Designing a minibinder against tRNA adenosine deaminase

The target is tRNA(adenine(34)) deaminase, an enzyme that converts adenosine to inosine in the tRNA anticodon. The site spans several strands, their neighbouring loops and the start of a helix. All structures and binding effects described here are computed, not measured.

Target sequence: MTAAFAQASAAGQRGEVPVGAALMDAQGNLLAANGNRVIEQDNPLAHAEMLVLEAACQKYGSAFLRHTALAVTLEPCPLCAAAIGAFKIQALSFAAYDQKGGAVEHGPRLFSLNLPYPPLEIFGGIRERESTQMLKNFFERLRERQPSVRS

Starting binder, 94 residues: MSLEERLAEVLNGAFRLTRREAKRQFEATIEREDDLAALFALMKEAYKMTSEVRRRARENGGDDEEYDALETVVHAMEEAFDERMEEVRRRRAA

Computed backbone of the complex, before any changes:
């Protein structure tokens, strides 16, 4: 989770939503890490998880990803949850729950459905308070920088 | 006593420990473990225990104070494991 939080902090410093992700092999070696880049790439799909999974797949091949663990600072959205399933990631840990946009413990609860995904170990709420506070601070600063801009 | 049992004891006592005290206990628990896969598996087992505590608190309307104390210990745990795994990697690279 440490590398994921570092990327979340870096994303916030870039003006992105402070979400980070890290992919590790079975020995805990870091394979890829990235943060949210939706604004930088002008791409609503450029979530931290997507960038990490795509980069690791390109470098190591999809068969290798089946023996990896993904850590992410926010509960994956429906897009990223489906990608995690498609890459057959072995384990998922996430920090903050996302009641509105999440798809693991909220919304569609994608991995509780009878879909053709292999077993996935899921560990939610890992350093939850820290991630929640980082997100809260980011959105508070955003409102302070642009109060009533659209009014 | 198994490493998993020692981890469980530290996690169950989380509300009684400072971050520094918890880190020292995790360091002692893993100080002789040189297998990176075993260290990573232990960290994942600790994540499983942590997530289970949080899930029970959410389902039963449990006391968030238990989880909040546990989050301090999880921080200490991650620091201890990361440092130990990096130490092992450095020795293998030398």
């Amino acid at each position: 989770m440490t590398a994921a939080f570092a990327q979340a902090s870096a994303a916030g410093q870039r003006g992105e939503v402070p979400v980070g992700a890290a992919l590790m092999d079975a020995q805990g070696n870091l394979l890829a890490a990235n943060g949210n880049r939706v604004i930088e790439q002008d791409n609503p799909l450029a979530h931290a998880e997507m960038l990490v999974l795509e980069a690791a797949c390109q470098k190591y091949g999809s068969a290798f990803l089946r023996h990896t663990a993904l850590a992410v600072t926010l509960e994956p959205c429906p897009l990223c949850a489906a990608a995690i399933g498609a890459f057959k990631i072995q384990a998922l840990s996430f920090a903050a729950y996302d009641q509105k946009g999440g798809a693991v413990e909220h919304g569609p609860r994608l991995f509780s459905l009878n879909l053709p995904y292999p077993p996935l170990e899921i560990f939610g709420g890992i350093r939850e308070r820290e991630s929640t506070q980082m997100l809260k601070n980011f959105f508070e600063r955003l409102r302070e920088r642009q109060p009533s801009v659209r009014s | 006593m198994s490493l998993e049992e020692r981890l469980a004891e530290v996690l169950n006592g989380a509300f009684r420990l400072t971050r520094r005290e918890a880190k020292r206990q995790f360091e002692a628990t893993i100080e002789r473990e040189d297998d990176l896969a075993a260290l990573f598996a232990l960290m994942k087992e600790a994540y499983k225990m942590t997530s289970e505590v949080r899930r029970r608190a959410r389902e039963n309307g449990g006391d968030d104070e238990e989880y909040d104390a546990l989050e301090t210990v999880v921080h200490a745990m991650e620091e201890a494991f990361d440092e130990r795994m990096e130490e092992v990697r450095r020795r293998r690279a030398a």

At the start, the binder's third helix lies against target Phe123 and the loop around Gln27, while its fourth faces target Arg127 through Glu130. Replacements always refer to the binder, and each round is compared with the best design so far.

Round 1. Q: What do Y47F and S51G do in the third helix? A: Predicted affinity is far lower, and no reliable binding arrangement emerges. Binder Tyr47 and Ser51 originally touch target Phe123 and hydrogen-bond to the backbone of Met1 and Gly124, respectively. Both hydroxyls disappear, and glycine may also loosen the helix.

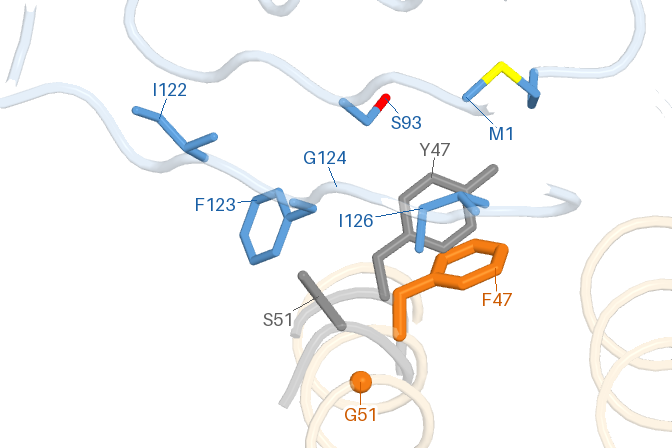
Y47F and S51G near target Met1, Phe123 and Gly124, with old side chains gray, new ones orange and target residues blue. Throughout, dashed lines are the polar contacts of just the one model drawn; a bond that most other predictions lack is treated as absent in the text.

Round 2. Q: How does the design fare with R54H and E71D? A: It is a far better predicted binder and becomes the best design so far. Binder Arg54's salt bridge to target Glu128 gives way to a histidine that hydrogen-bonds to Glu128 and also touches Tyr97 and Gly125. Binder Asp71 keeps glutamate's hydrogen bonds to the backbone of target residues 128 to 130. The ring's broader fit may explain the gain, though the shorter acid could contribute.

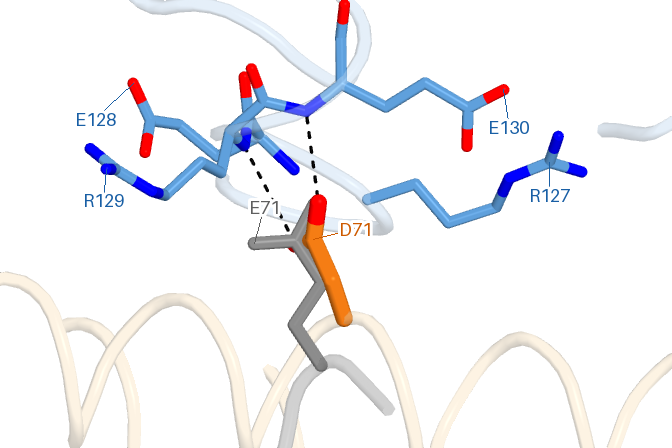
E71D beside target Arg127 through Glu130.

Round 3. Q: What follows from Y47P and R58I? A: The variant underperforms badly in silico and has no dependable placement. It gives up binder Tyr47's contacts with target Phe123 and Ile126, and binder Arg58's with target Tyr97. Proline, lacking a backbone amide hydrogen, probably disturbs the helix too.

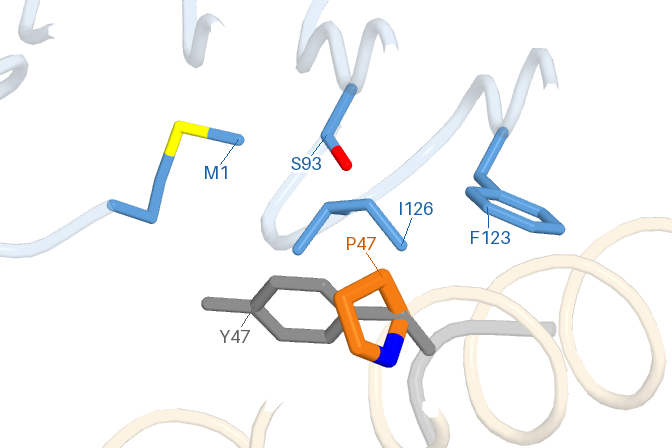
Y47P near target Phe123 and Ile126.

Round 4. Q: And F40Q with R58V? A: Predicted affinity is lower. Binder Gln40 still meets target Ala26 through Gly28 but loses phenylalanine's reach to Met24 and Ala69, while binder Val58 falls short of target Tyr97. Binder Lys44 gains a salt bridge to target Glu121 and contact with Phe123, apparently without compensating.

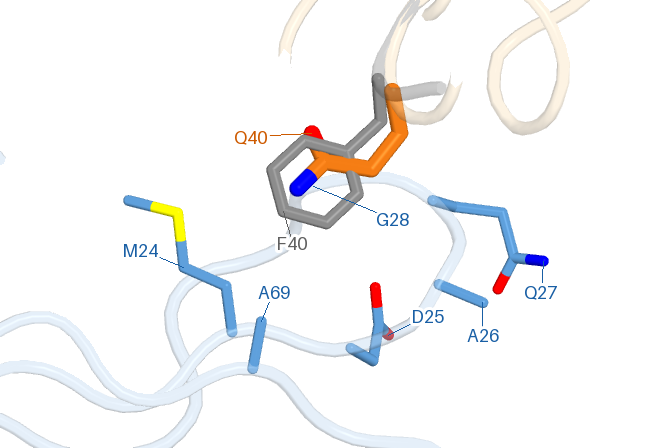
F40Q beside target Met24 through Gly28 and Ala69.

Round 5. Q: What comes of R20A and H75V? A: Predicted affinity is essentially unchanged, and neither is kept. Binder position 20, in the second helix, has no lasting target contact either way. Binder Val75 still touches target Arg127 but lacks histidine's hydrogen bonds to Arg127 and Glu130, suggesting those bonds are dispensable.

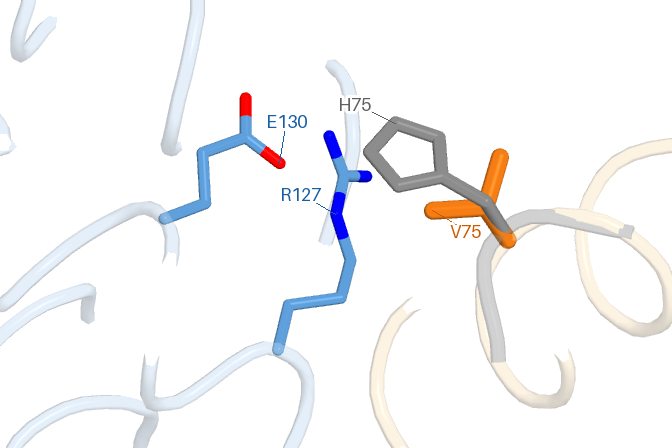
H75V beside target Arg127 and Glu130.

Round 6. Q: What happens with R58A and R89Y? A: This is a much poorer predicted binder, with no trustworthy pose. Binder Arg58 had rested against target Tyr97, and binder Arg89 had hydrogen-bonded to target Asn29 and the backbone of Gln27 and Gly28. Alanine lacks the reach, and tyrosine is unlikely to reproduce that bonding network.

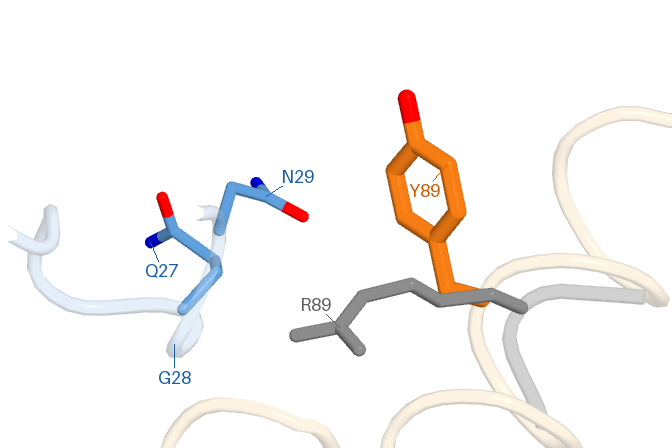
R89Y near target Gln27, Gly28 and Asn29.

Round 7. Q: What if F40Q is paired with M77L? A: The pair outperforms in silico and is carried forward. Binder Gln40 and Lys44 behave as in round 4, while position 77, in the fourth helix, makes no steady target contact before or after. The contrast with round 4 could reflect keeping Arg58, a benefit of Leu77 within the binder, or both.

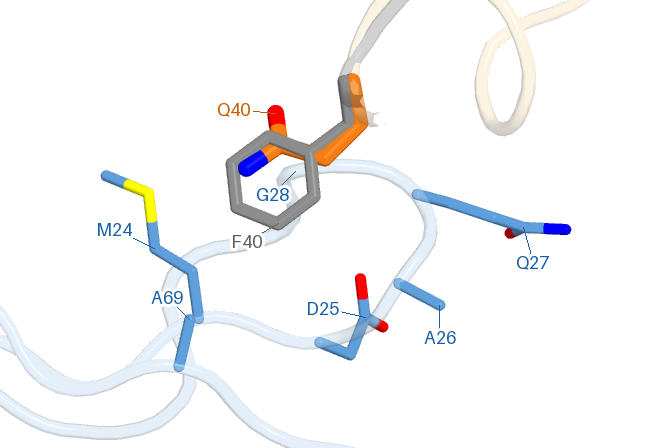
F40Q with target Met24 through Gly28 and Ala69.

Round 8. Q: How about L36V and D82L? A: Predicted affinity is much lower. Binder Val36 touches target Gln27 as leucine does, and binder position 82 loses only a marginal contact with target Thr2. The contacts do not explain so large a drop.

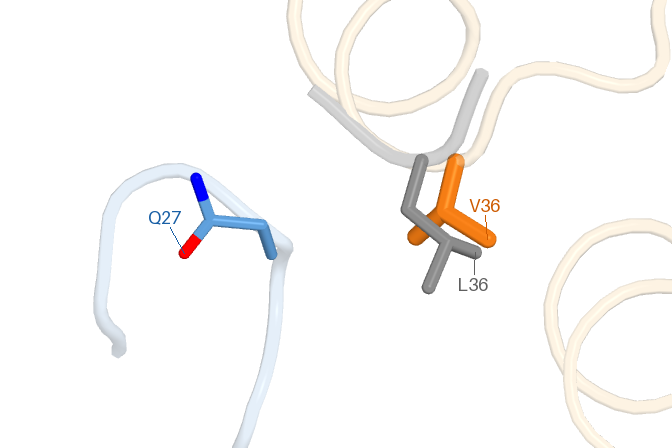
L36V beside target Gln27.

Round 9. Q: What do Y67L and E78Q do in the fourth helix? A: They yield a poorer predicted binder. Binder Leu67 keeps tyrosine's contact with target Arg129. Binder Gln78 touches target Met1 and hydrogen-bonds to Arg127, but glutamate's salt bridge to that arginine is gone. Losing the charge pairing is a plausible cause, although the lost aromatic ring may matter too.

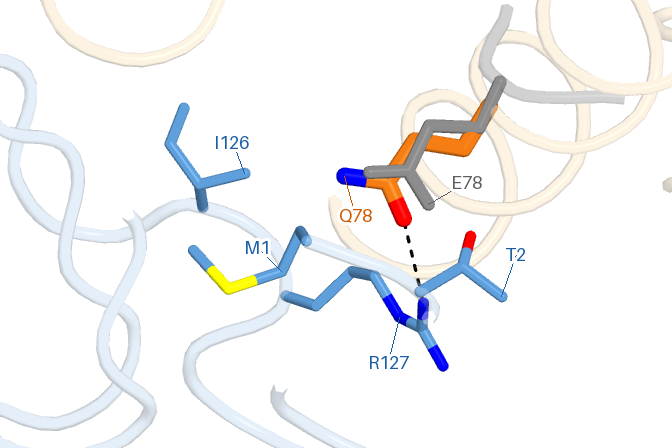
E78Q near target Met1 and Arg127.

Round 10. Q: Where do Y47M and H54W lead? A: The design underperforms by a wide margin in silico. Binder Met47 keeps target Ile126 but loses tyrosine's contacts with Ser93 and Phe123. Binder Trp54 retains histidine's neighbours and adds target Arg129. That extra reach may not offset the loss at 47, or the larger ring may itself fit poorly.

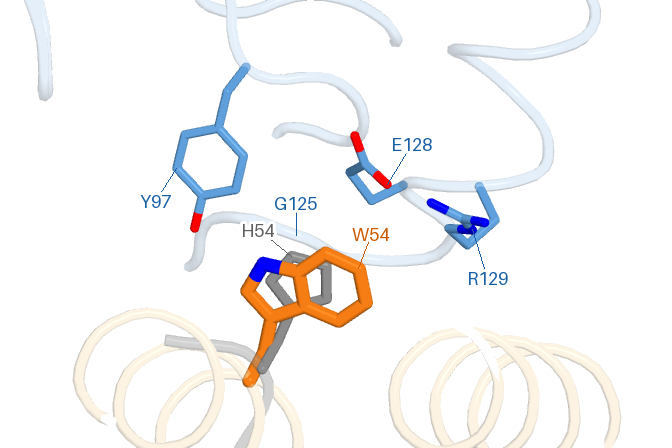
H54W among target Tyr97, Gly125, Glu128 and Arg129.

Round 11. Q: What is the effect of K44L and A94Q? A: Predicted affinity is higher, making this the best design so far. Binder Leu44 gives up lysine's salt bridge to target Glu121, keeps Phe123 and adds Ala69. A nonpolar side chain probably suits this hydrophobic patch better. Binder position 94, at the chain's end, has no steady target contact in either form, though its contribution is not isolated.

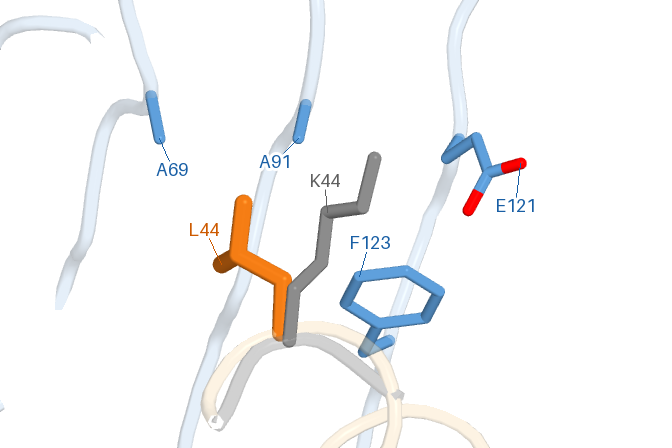
K44L near target Ala69, Glu121 and Phe123.

Round 12. Q: What about N12E and M85Q? A: The variant performs about equally in silico and is not adopted. Binder position 12, in the first helix, stays clear of the target, and position 85 only grazes target Gln27 and Gly28 with either residue, consistent with little change.

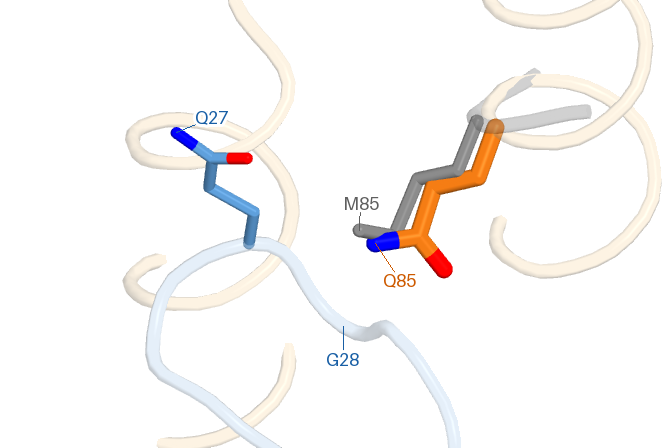
M85Q near target Gln27 and Gly28.

Round 13. Q: How do Y47S and E78K fare together? A: The result is a far poorer predicted binder, and its pose shifts. Binder Ser47 keeps target Phe123, loses Met1, Ser93 and Ile126, and hydrogen-bonds to Glu105 and the Gly124 backbone. Binder Lys78 lies against target Phe123 and Ile126 instead of pairing with Arg127. Charge repulsion and the missing ring may both drive the shift.

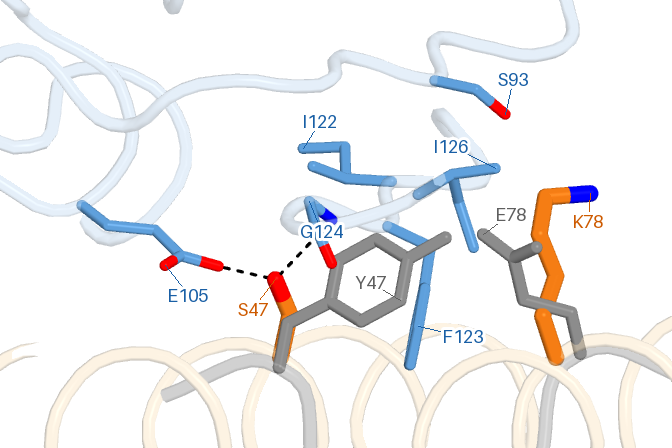
Y47S and E78K near target Glu105, Phe123, Gly124 and Ile126, with the old binder laid onto the new pose.

Round 14. Q: And Y47S alongside L36Q? A: This combination underperforms in silico. Binder Gln36 keeps its contact with target Gln27 and adds a hydrogen bond to its backbone. Binder Ser47 retains only target Phe123, and binder Leu44 loses target Ala69. Serine seems too small to cover tyrosine's surface, even with binder Thr50 now touching target Ile126.

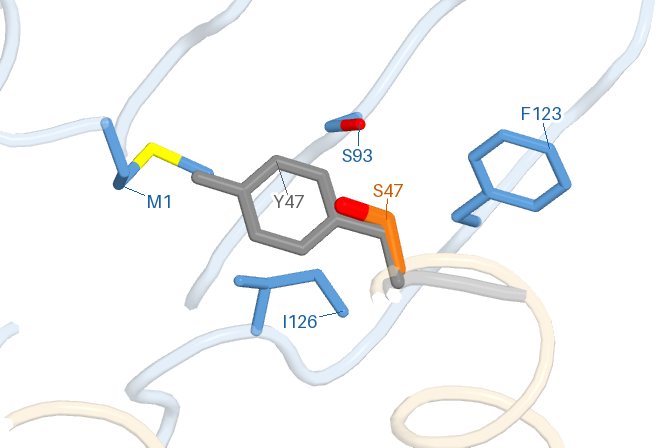
Y47S near target Met1, Ser93, Phe123 and Ile126.

Round 15. Q: What do D64W and V74W bring? A: Predicted affinity is far lower. Binder Trp64 touches target Arg129 but cannot form aspartate's salt bridge. Binder Trp74 extends beyond target Arg127 to Gly125 and Ile126, while binder Asp71 loses its hydrogen bonds to the backbone of target Glu128 and Arg129. The added bulk may push that part of the helix away.

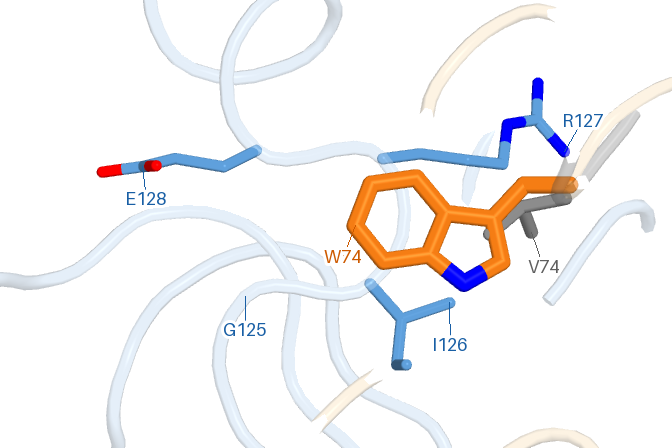
V74W beside target Gly125 through Glu128.

Round 16. Q: What results from S51L and H54I? A: The design is a much poorer predicted binder, with no credible docking position. Leucine cannot make binder Ser51's side-chain hydrogen bond to target Gly124 and may crowd the backbone there. Isoleucine removes the polar ring that sits against target Tyr97, Gly125 and Glu128.

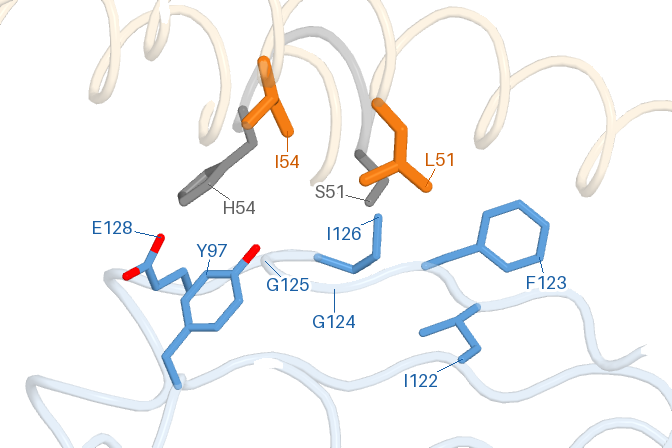
S51L and H54I near target Tyr97, Phe123, Gly124 and Glu128.

Round 17. Q: What changes with R58K and R89L? A: Predicted affinity is lower. Binder Lys58 preserves the contact with target Tyr97, but binder Leu89 merely brushes target Asn29, losing arginine's hydrogen bonds along that loop. Those lost bonds are the likelier cause.

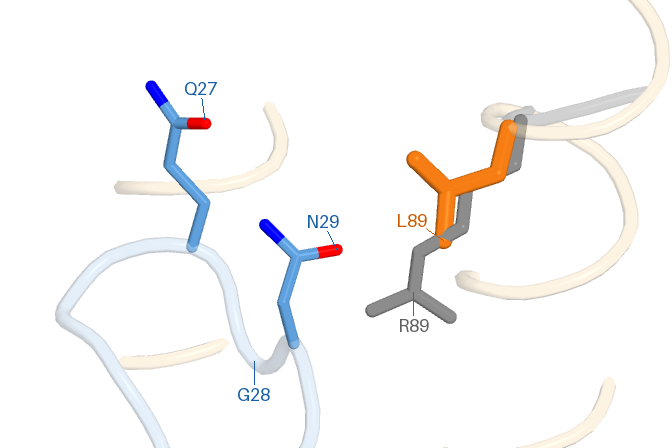
R89L near target Gln27, Gly28 and Asn29.

The best design overall comes from round 11 and carries F40Q, K44L, R54H, E71D, M77L and A94Q. It is a far better predicted binder than the start, with a confidently modelled interface.

Final sequence: MSLEERLAEVLNGAFRLTRREAKRQFEATIEREDDLAALQALMLEAYKMTSEVHRRARENGGDDEEYDALDTVVHALEEAFDERMEEVRRRRAQ

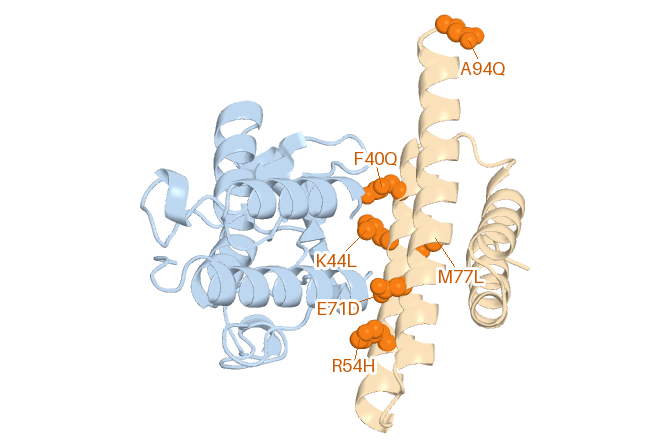
The final complex, with the target pale blue, the binder pale orange and side chains that differ from the start as orange spheres.

What does this target want? Because replacements come in pairs, single-position preferences remain inferences. On the binder's third helix, the predictions favor nonpolar Leu44 and aromatic Tyr47 around target Phe123, small, hydroxyl-bearing Ser51 at the Gly124 backbone, a compact polar histidine at 54, and long Arg58 reaching Tyr97. On the fourth helix, they favor acidic binder residues at 64 and 78 opposite target Arg129 and Arg127, Asp71 bonding to the intervening stretch of backbone, modest bulk at 74, and Arg89 donating hydrogen bonds to the target's Gln27 loop. Binder positions 40 and 75 appear more tolerant.

The predictions argue against replacing binder Tyr47 or Ser51, putting short side chains at 58, removing the charges at 64, 78 or 89, and crowding the interface with tryptophan.